The target is the tail terminator protein of an unclassified Caudoviricetes phage.

Target sequence: MNPIEARNAMLDRFVEAWKPTGFQYRVENMKALDGQPAIPTGDSPWAKVTIRHEDGATTSLTGAHGVRRYEAVGYIIVQLFAPSGDANTKLYELADMLVSAFTKLTPHDCITYSRQRFQEKPGATGMAQVNFFTDFSYESER

Starting nanobody, numbered sequentially along the chain: QVQLVESGGGLVQPGRSLRLSCAASGYTVSEYFNAWYRQAPGKQRELVASIFISGVTKYADSVKGRFTISRDNGKNTVYLQMNSLKPEDTAVYYCNVGFDDYWGQGTQVTVSS

Folding the sequences together gives this model.
């Protein structure tokens, strides 16, 4: 699995969970849809998804042609934003939904997710923020 | 501005086929979640078929094995191939770009003998 395939699979899992909410989301360093502001306007909850790869390690010796297998590792951050004033009730519901989405077992999934967690963060005026995190790993060849 | 234009609807007999097209502009169809929904008179709009960013497809149980969602990046178009049509498939069909609440105008599909 290469980083593009892994990113797409990770985004698919987020998307499947997020779509039923009807709320907007953004992906870091992805060109927005035409006419879409980088930060959603209005009073609805929204999310920003960031994927970070970290250093990996070689997991096996390669066969012919010098191809190596190694574990690619990293984490996903989903910054969750919602109107303040409900003691983070909406944000905790959304964070817990994402915990469930990334602990769900799926057959033939090539990506392992672990350590789902979230933290309250200082928000902007009128908006509260909670960040959701999950670690990931997958097997890569180089 | 995002625009989604559905076409290919019509009146057909049960058991026949139609292919719906959703011509998209303002985004690249392969980079976003795309879906087909339908709404029958007096009913809520329901999700029919989805194509995810990876190319994975998912279907409502009522259409599995009969309908196929696909995309053509060269034409920037999303398709719904509808085979073995039933009277229960009669609805207005809408295409949607996932999460940003962009919808087409809809195309009517009527399945009647």
């Amino acid at each position: 699995m290469n980083p593009i395939e892994a990113r797409n699979a990770m985004l698919d899992r987020f998307v499947e969970a997020w779509k039923p909410t009807g709320f907007q989301y953004r992906v870091e360093n992805m060109k927005a849809l035409d006419g879409q502001p980088a930060i959603p306007t209005g009073d609805s909850p929204w999310a920003k998804v960031t994927i970070r790869h970290e250093d990996g390690a070689t997991t096996s010796l390669t066969g012919a042609h010098g191809v190596r297998r190694y574990e690619a590792v990293g984490y996903i951050i989903v910054q969750l934003f919602a109107p303040s004033g409900d003691a983070n009730t909406k944000l905790y519901e959304l964070a817990d939904m994402l915990v469930s989405a990334f602990t769900k077992l799926t057959p033939h999934d090539c990506i392992t997710y672990s350590r789902q967690r979230f933290q309250e963060k200082p928000g902007a005026t009128g908006m509260a923020q909670v960040n959701f995190f999950t670690d990931f790993s997958y097997e890569s060849e180089r | 501005q995002v625009q989604l234009v559905e076409s290919g609807g019509g009146l057909v007999q049960p058991g026949r086929s139609l292919r719906l097209s959703c011509a998209a502009s303002g985004y690249t169809v392969s980079e976003y979640f795309n879906a087909w929904y339908r709404q029958a008179p007096g009913k809520q709009r329901e999700l029919v078929a989805s194509i995810f960013i990876s190319g994975v497809t998912k279907y409502a149980d009522s259409v599995k094995g009969r309908f196929t969602i696909s995309r053509d990046n060269g034409k920037n178009t999303v398709y719904l191939q509808m085979n073995s049509l039933k009277p229960e498939d009669t609805a207005v069909y809408y295409c949607n770009v996932g999460f940003d609440d962009y919808w087409g105008q809809g195309t009517q599909v009527t399945v009647s003998s």

All structures and binding outcomes here come from computation, not measurement.

## Mutant 1: G26S/E31W/I53V

The starting nanobody is our first template, the best design so far. Its Gly26 makes a backbone hydrogen bond with target Asp34, and Glu31 grazes target Met30. Ile53, in CDR2, packs on the target's helical Asn8 and Leu11 while its backbone bonds to Asp12. Is G26S/E31W/I53V a predicted improvement?

No, it's a step backward. The model cannot place this mutant confidently, so there are no contacts to show which edit hurts.

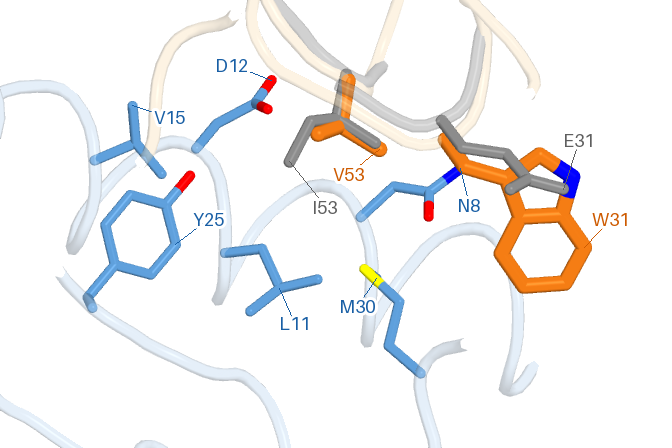
I53V and E31W near target Asn8, Leu11, Asp12 and Met30, with old side chains gray, new ones orange and target residues blue. In every panel, a dashed line is a polar contact in that particular model; the text follows the consensus of the predictions, so the two can differ.

## Mutant 2: Y27L/S54N/Y102W

The binder's Tyr27 and Tyr102 both rest on Leu33 in a target loop. Ser54 touches target Asn8 and hydrogen-bonds to Asp12 through both backbone and side chain. Is predicted binding gained or reduced with Y27L/S54N/Y102W?

Reduced, and no reliable pose emerges. Reshaping the cover over Leu33 or disturbing the bonds to Asp12 could each be responsible.

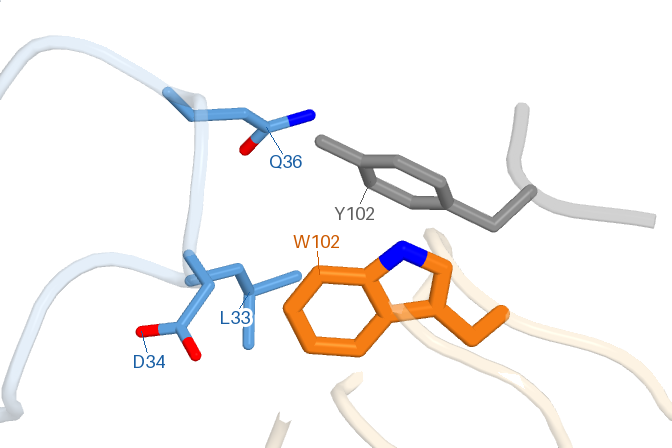
Y102W beside target Leu33, Asp34 and Gln36.

## Mutant 3: V56K/G98D

Val56 in CDR2 only brushes target Asp12, and Gly98 in CDR3 has no lasting contact. Does V56K/G98D raise, lower or preserve predicted binding?

It raises it. Lys56 forms a salt bridge with target Glu16, and Asp98 forms one with target Lys19. Two nearly idle positions now complement charges on the helix, which likely explains the gain, though their shares can't be separated. This becomes the template.

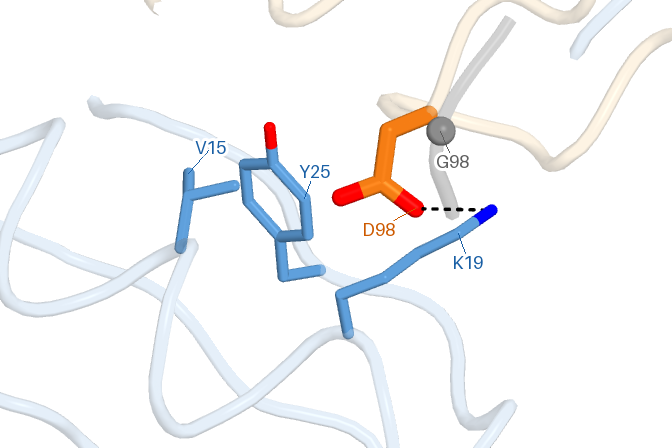
G98D with target Val15, Lys19 and Tyr25.

## Mutant 4: E31D/I53L

The binder's Glu31 sits at the fringe of target Met30, while Ile53 lies against target Asn8 and Leu11. Does the model rate E31D/I53L above the template?

No, it falls behind, with no trustworthy pose. Both edits are chemically mild, and the contacts offer no explanation.

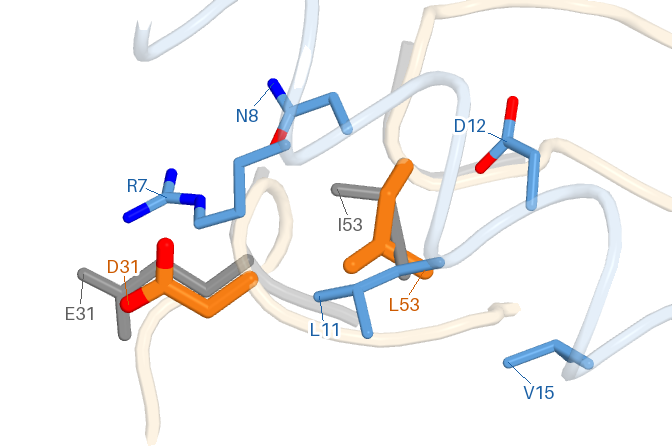
I53L and E31D near target Arg7, Asn8, Leu11 and Asp12.

## Mutant 5: I53L/D100S

Ile53 again changes at the target helix, this time along with CDR3's Asp100, which packs on target Leu33. Is binding expected to be gained or reduced with I53L/D100S?

Gained. Leu53 keeps the isoleucine's contacts, and Ser100 only skims target Leu33 and Gln36. Elsewhere, the binder's Phe33 shifts from target Lys19 toward Leu11 and Asp12, and framework Tyr37 bonds to Lys19. Removing a charge beside a greasy leucine may help, but neither edit is tested alone. Both enter the template.

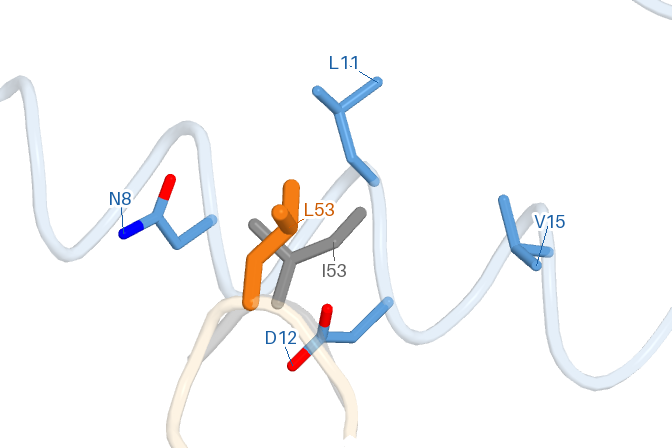
I53L against target Asn8, Leu11, Asp12 and Val15.

## Mutant 6: Y32P/Y102G

Tyr32 in CDR1 packs on target Leu33 and hydrogen-bonds to the backbone of target Lys31. The binder's Tyr102 now leans on target Asp34. Does Y32P/Y102G raise, lower or preserve computed binding?

It lowers it sharply, and the pose becomes uncertain. Two aromatic rings leave the target loop at once, and proline and glycine may also distort the binder's backbone.

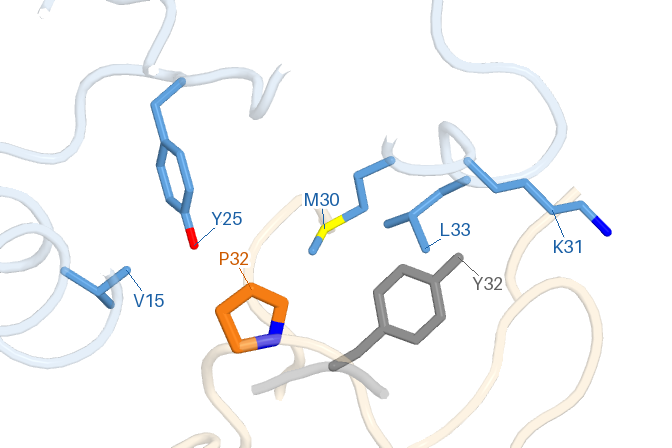
Y32P near target Met30, Lys31 and Leu33.

## Mutant 7: Y32F/S54F

The binder's Tyr32 and Ser54 each use a hydroxyl to grip the target, at the Lys31 backbone and at Asp12 respectively. Is Y32F/S54F predicted to improve on the template?

No, it's a large step backward, without a dependable pose. Both hydroxyls are gone, and a bulky ring is plausibly a poor neighbor for Asp12's carboxylate.

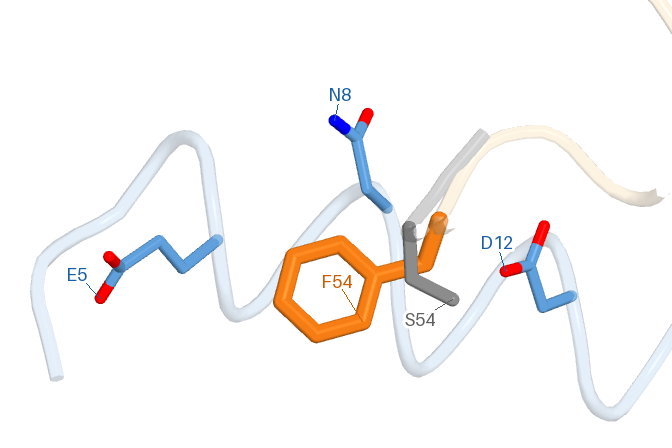
S54F beside target Glu5, Asn8 and Asp12.

## Mutant 8: E31Y/Y32W/F33Y

In CDR1, Glu31 grazes target Met30, Tyr32 holds the target's Lys31 and Leu33, and Phe33 covers target Leu11, Asp12 and Val15. Is modelled binding gained or reduced with E31Y/Y32W/F33Y?

Neither; it's about the same. Tyr31 stays peripheral. Trp32 loses the hydrogen bond but packs on target Met30 and Leu33, while Tyr33 touches target Val15 and takes over Tyr37's bond to Lys19. The trades seem to cancel, and the template stands.

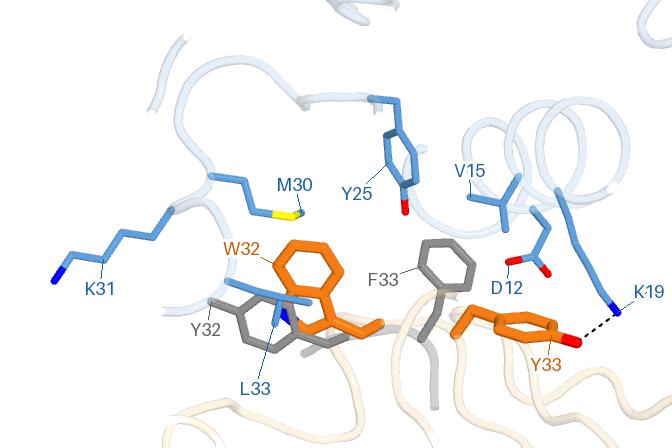
F33Y and Y32W among target Val15, Lys19, Met30, Lys31 and Leu33.

## Mutant 9: L53I/K56A/S100N

The binder's Leu53 packs on target Asn8 and Leu11, Lys56 pairs with target Glu16, and Ser100 skims the target loop. Does L53I/K56A/S100N raise, lower or preserve predicted binding?

It lowers it. Ile53 and Asn100 make the same contacts as their predecessors, but Ala56 merely brushes target Asp12. Other contacts shift too, yet the missing salt bridge is the likeliest cost.

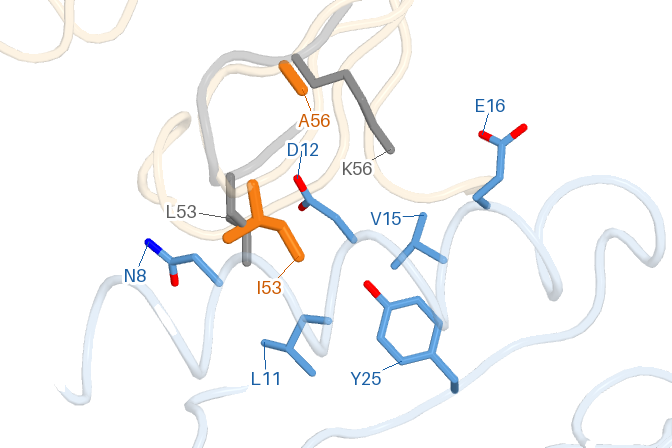
L53I and K56A along target Asn8, Leu11, Asp12 and Glu16.

## Mutant 10: L53N/Y102T

Leu53 supplies the binder's hydrophobic contact with target Leu11, and Tyr102 lies on target Asp34. Is L53N/Y102T an improvement in the model?

No, it's far worse, and no convincing complex forms. Polar asparagine probably suits Leu11 poorly, and threonine offers the loop much less surface than tyrosine. Either could matter.

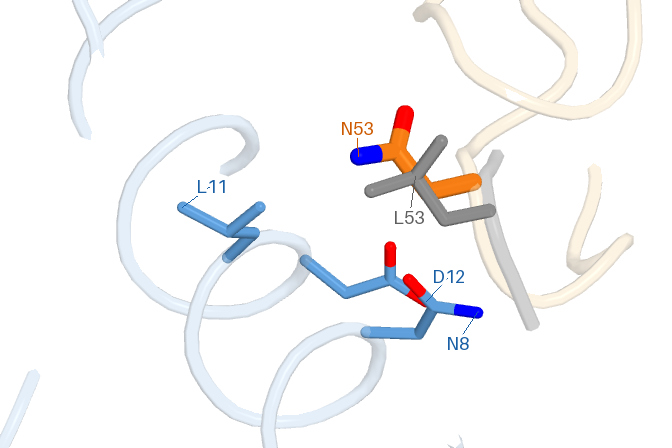
L53N facing target Asn8, Leu11 and Asp12.

## Mutant 11: F33Y/K56S

The binder's Phe33 spans target Leu11, Asp12 and Val15, and its Lys56 bridges to Glu16. Is predicted binding gained or reduced with F33Y/K56S?

Greatly reduced. Tyr33 keeps only Val15, and Ser56 makes no stable contact. F33Y was tolerated in mutant 8, whereas both mutants lacking this lysine have lost ground, so suspicion falls mainly on K56S.

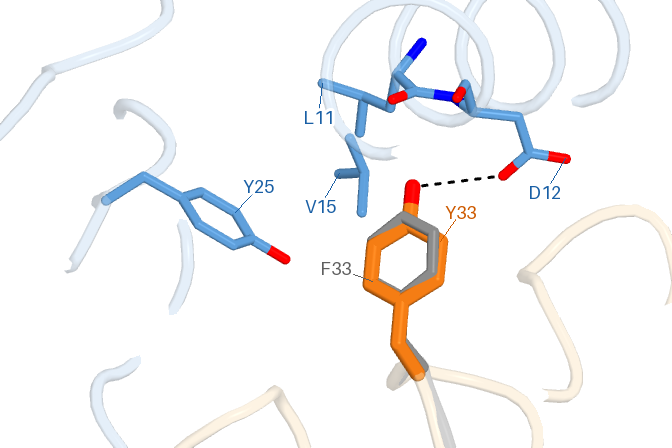
F33Y near target Leu11, Asp12, Val15 and Tyr25.

## Mutant 12: E31D/F33V/L53I

Here the binder's Glu31 is barely engaged with target Met30, while Phe33 and Leu53 both press on the helix around target Leu11. Does E31D/F33V/L53I raise, lower or preserve computed binding?

It raises it. Asp31 remains marginal, Val33 touches only target Val15, and Ile53 keeps the leucine's contacts. The binder's Gly26 regains its bond to target Asp34 and Asp98 packs on target Tyr25, though Tyr37 loses its bond to Lys19. A smaller residue 33 may let the binder settle differently, but the contacts give no clear cause. All three edits join the template.

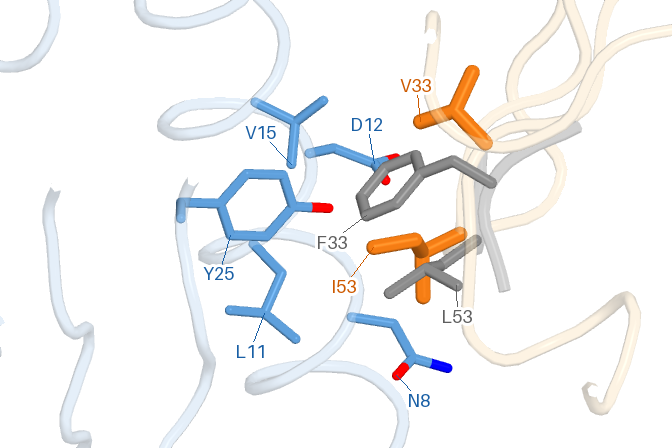
L53I and F33V against target Asn8, Leu11, Asp12 and Val15.

## Mutant 13: Y27F/N34S

The binder's Tyr27 packs on target Leu33, and its Asn34 has no persistent target contact. Is Y27F/N34S expected to beat the template?

No, it's a major setback. Phe27 still meets Leu33 and Ser34 stays out of contact, but the binder's Gly26 and Val97 let go of the target loop. Asn34 may support the binder's own shape, although this pair can't establish that.

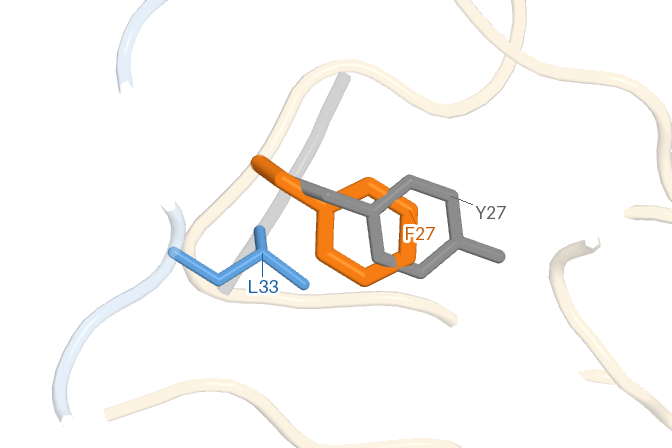
Y27F next to target Leu33.

## Mutant 14: Y27F/I53L/V97R

The binder's Tyr27 and CDR3's Val97 both touch target Leu33, and Ile53 sits on target Asn8 and Leu11. Is predicted binding gained or reduced with Y27F/I53L/V97R?

Gained, by a wide margin. Phe27 and Leu53 keep the existing contacts. Arg97 still packs on Leu33 and adds a hydrogen bond to the backbone of target Lys31. Framework Val2 also packs on Lys31 and replaces Gly26 in bonding to target Asp34.

Arginine is the likeliest contributor, since its long stem can lie on a leucine while its tip reaches a backbone carbonyl, but it isn't isolated. Phe27's presence here also points to N34S as the trouble in mutant 13. This is the new template.

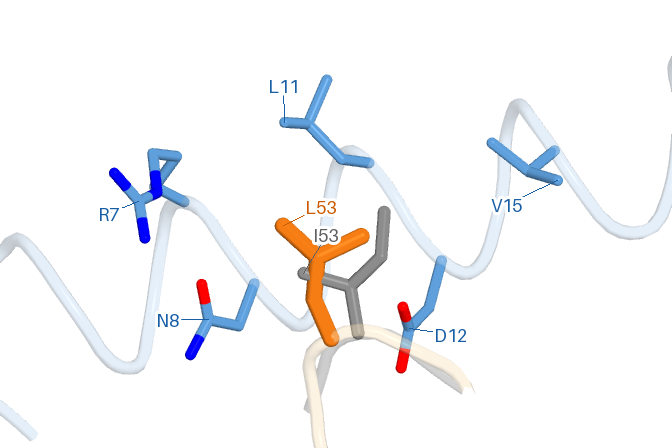
I53L with target Arg7, Asn8, Leu11 and Asp12.

## Mutant 15: L53F/K58R

In CDR2, Leu53 packs on target Asn8 and Leu11, and Lys58 forms a salt bridge with target Glu16. Does L53F/K58R raise, lower or preserve modelled binding?

It roughly preserves it. Phe53 keeps the packing and adds a backbone bond to Asn8, while Arg58 maintains the bridge. The essential chemistry appears unchanged, and the template stays.

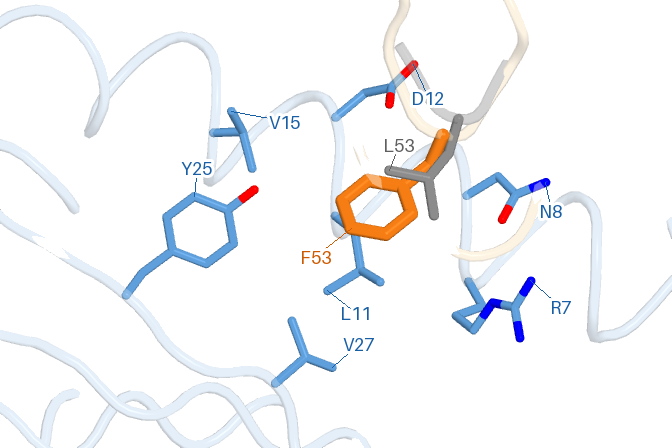
L53F among target Asn8, Leu11, Asp12 and Tyr25.

## Mutant 16: G26H/L53Y

The binder's Gly26 now only grazes target Lys31, and Leu53 holds its place on the helix. Is G26H/L53Y a predicted improvement?

No, it's on par. His26 makes a backbone hydrogen bond with target Lys31. Tyr53 keeps the leucine's contacts and adds bonds to target Asn8 and Tyr25. The new bonds may only repay the cost of displacing water, and neither edit is kept.

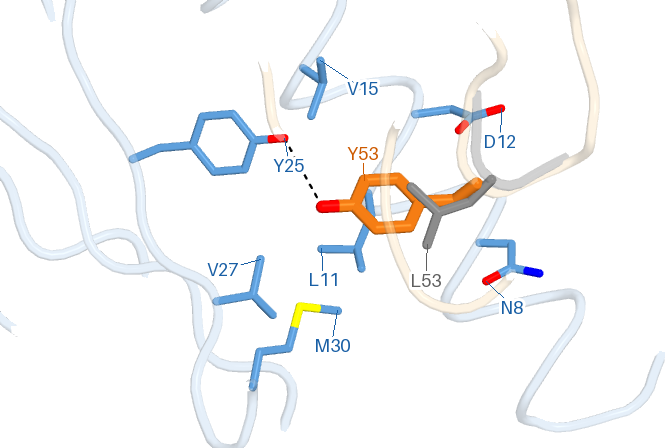
L53Y near target Asn8, Leu11, Asp12 and Tyr25.

## Mutant 17: F52K/R97I/D98V

The binder's Phe52 lies across target Asp12, Val15 and Glu16. Arg97 holds target Lys31 and Leu33, and Asp98 packs on and hydrogen-bonds to target Tyr25. Is computed binding gained or reduced with F52K/R97I/D98V?

Heavily reduced, with no settled pose. The edits remove a ring from the helix and polar anchors from CDR3, so the blame can't be assigned to any one.

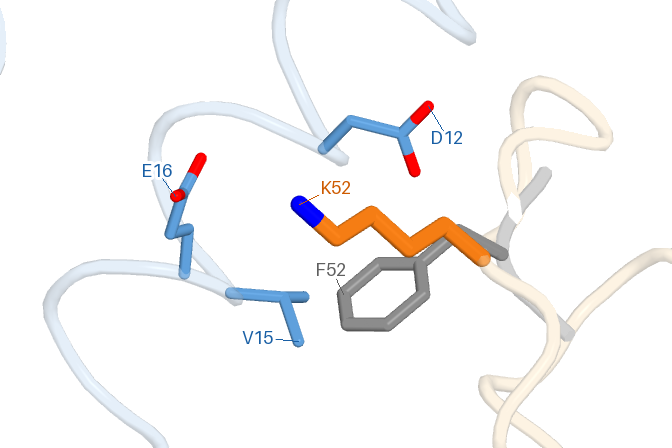
F52K over target Asp12, Val15 and Glu16.

## What the target wants

The best design is mutant 14, which carries Y27F/E31D/F33V/I53L/V56K/V97R/G98D/D100S. It is predicted to bind far better than the start, with a confidently modelled interface.

Final sequence: QVQLVESGGGLVQPGRSLRLSCAASGFTVSDYVNAWYRQAPGKQRELVASIFLSGKTKYADSVKGRFTISRDNGKNTVYLQMNSLKPEDTAVYYCNRDFSDYWGQGTQVTVSS

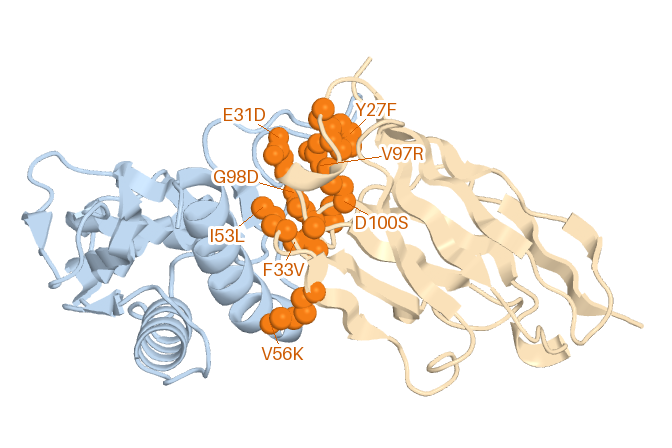
The whole final complex, with the target pale blue, the binder pale orange and side chains that differ from the start as orange spheres.

On the target helix, the predictions favor hydrophobic packing edged with polar partners. The binder's Phe52 and a compact Val33 cover target Val15, and Phe99 meets Val15 and Lys19. Position 53 accepts Ile, Leu, Phe or Tyr against target Leu11. Small, polar Ser54 bonds to target Asp12, while positive charges at 56 and 58 pair with Glu16. In the final model, Asp31 also bridges to target Arg7.

On the target loop, they favor surrounding Leu33 and bonding to the nearby backbone. The binder's Val2, Phe27, Arg97 and Tyr102 enclose that leucine, and Tyr32 and Arg97 bond to the backbone of target Lys31. Position 32 also tolerates tryptophan, and Asp98 supplies a hydrogen bond to target Tyr25.

The predictions argue against giving up the binder's Lys56, enlarging Ser54, or replacing Tyr102, Phe52 or Asn34. Each warning comes from combined edits, and context matters: E31D, I53L and Y27F all appear in losing mutants as well as in the best design.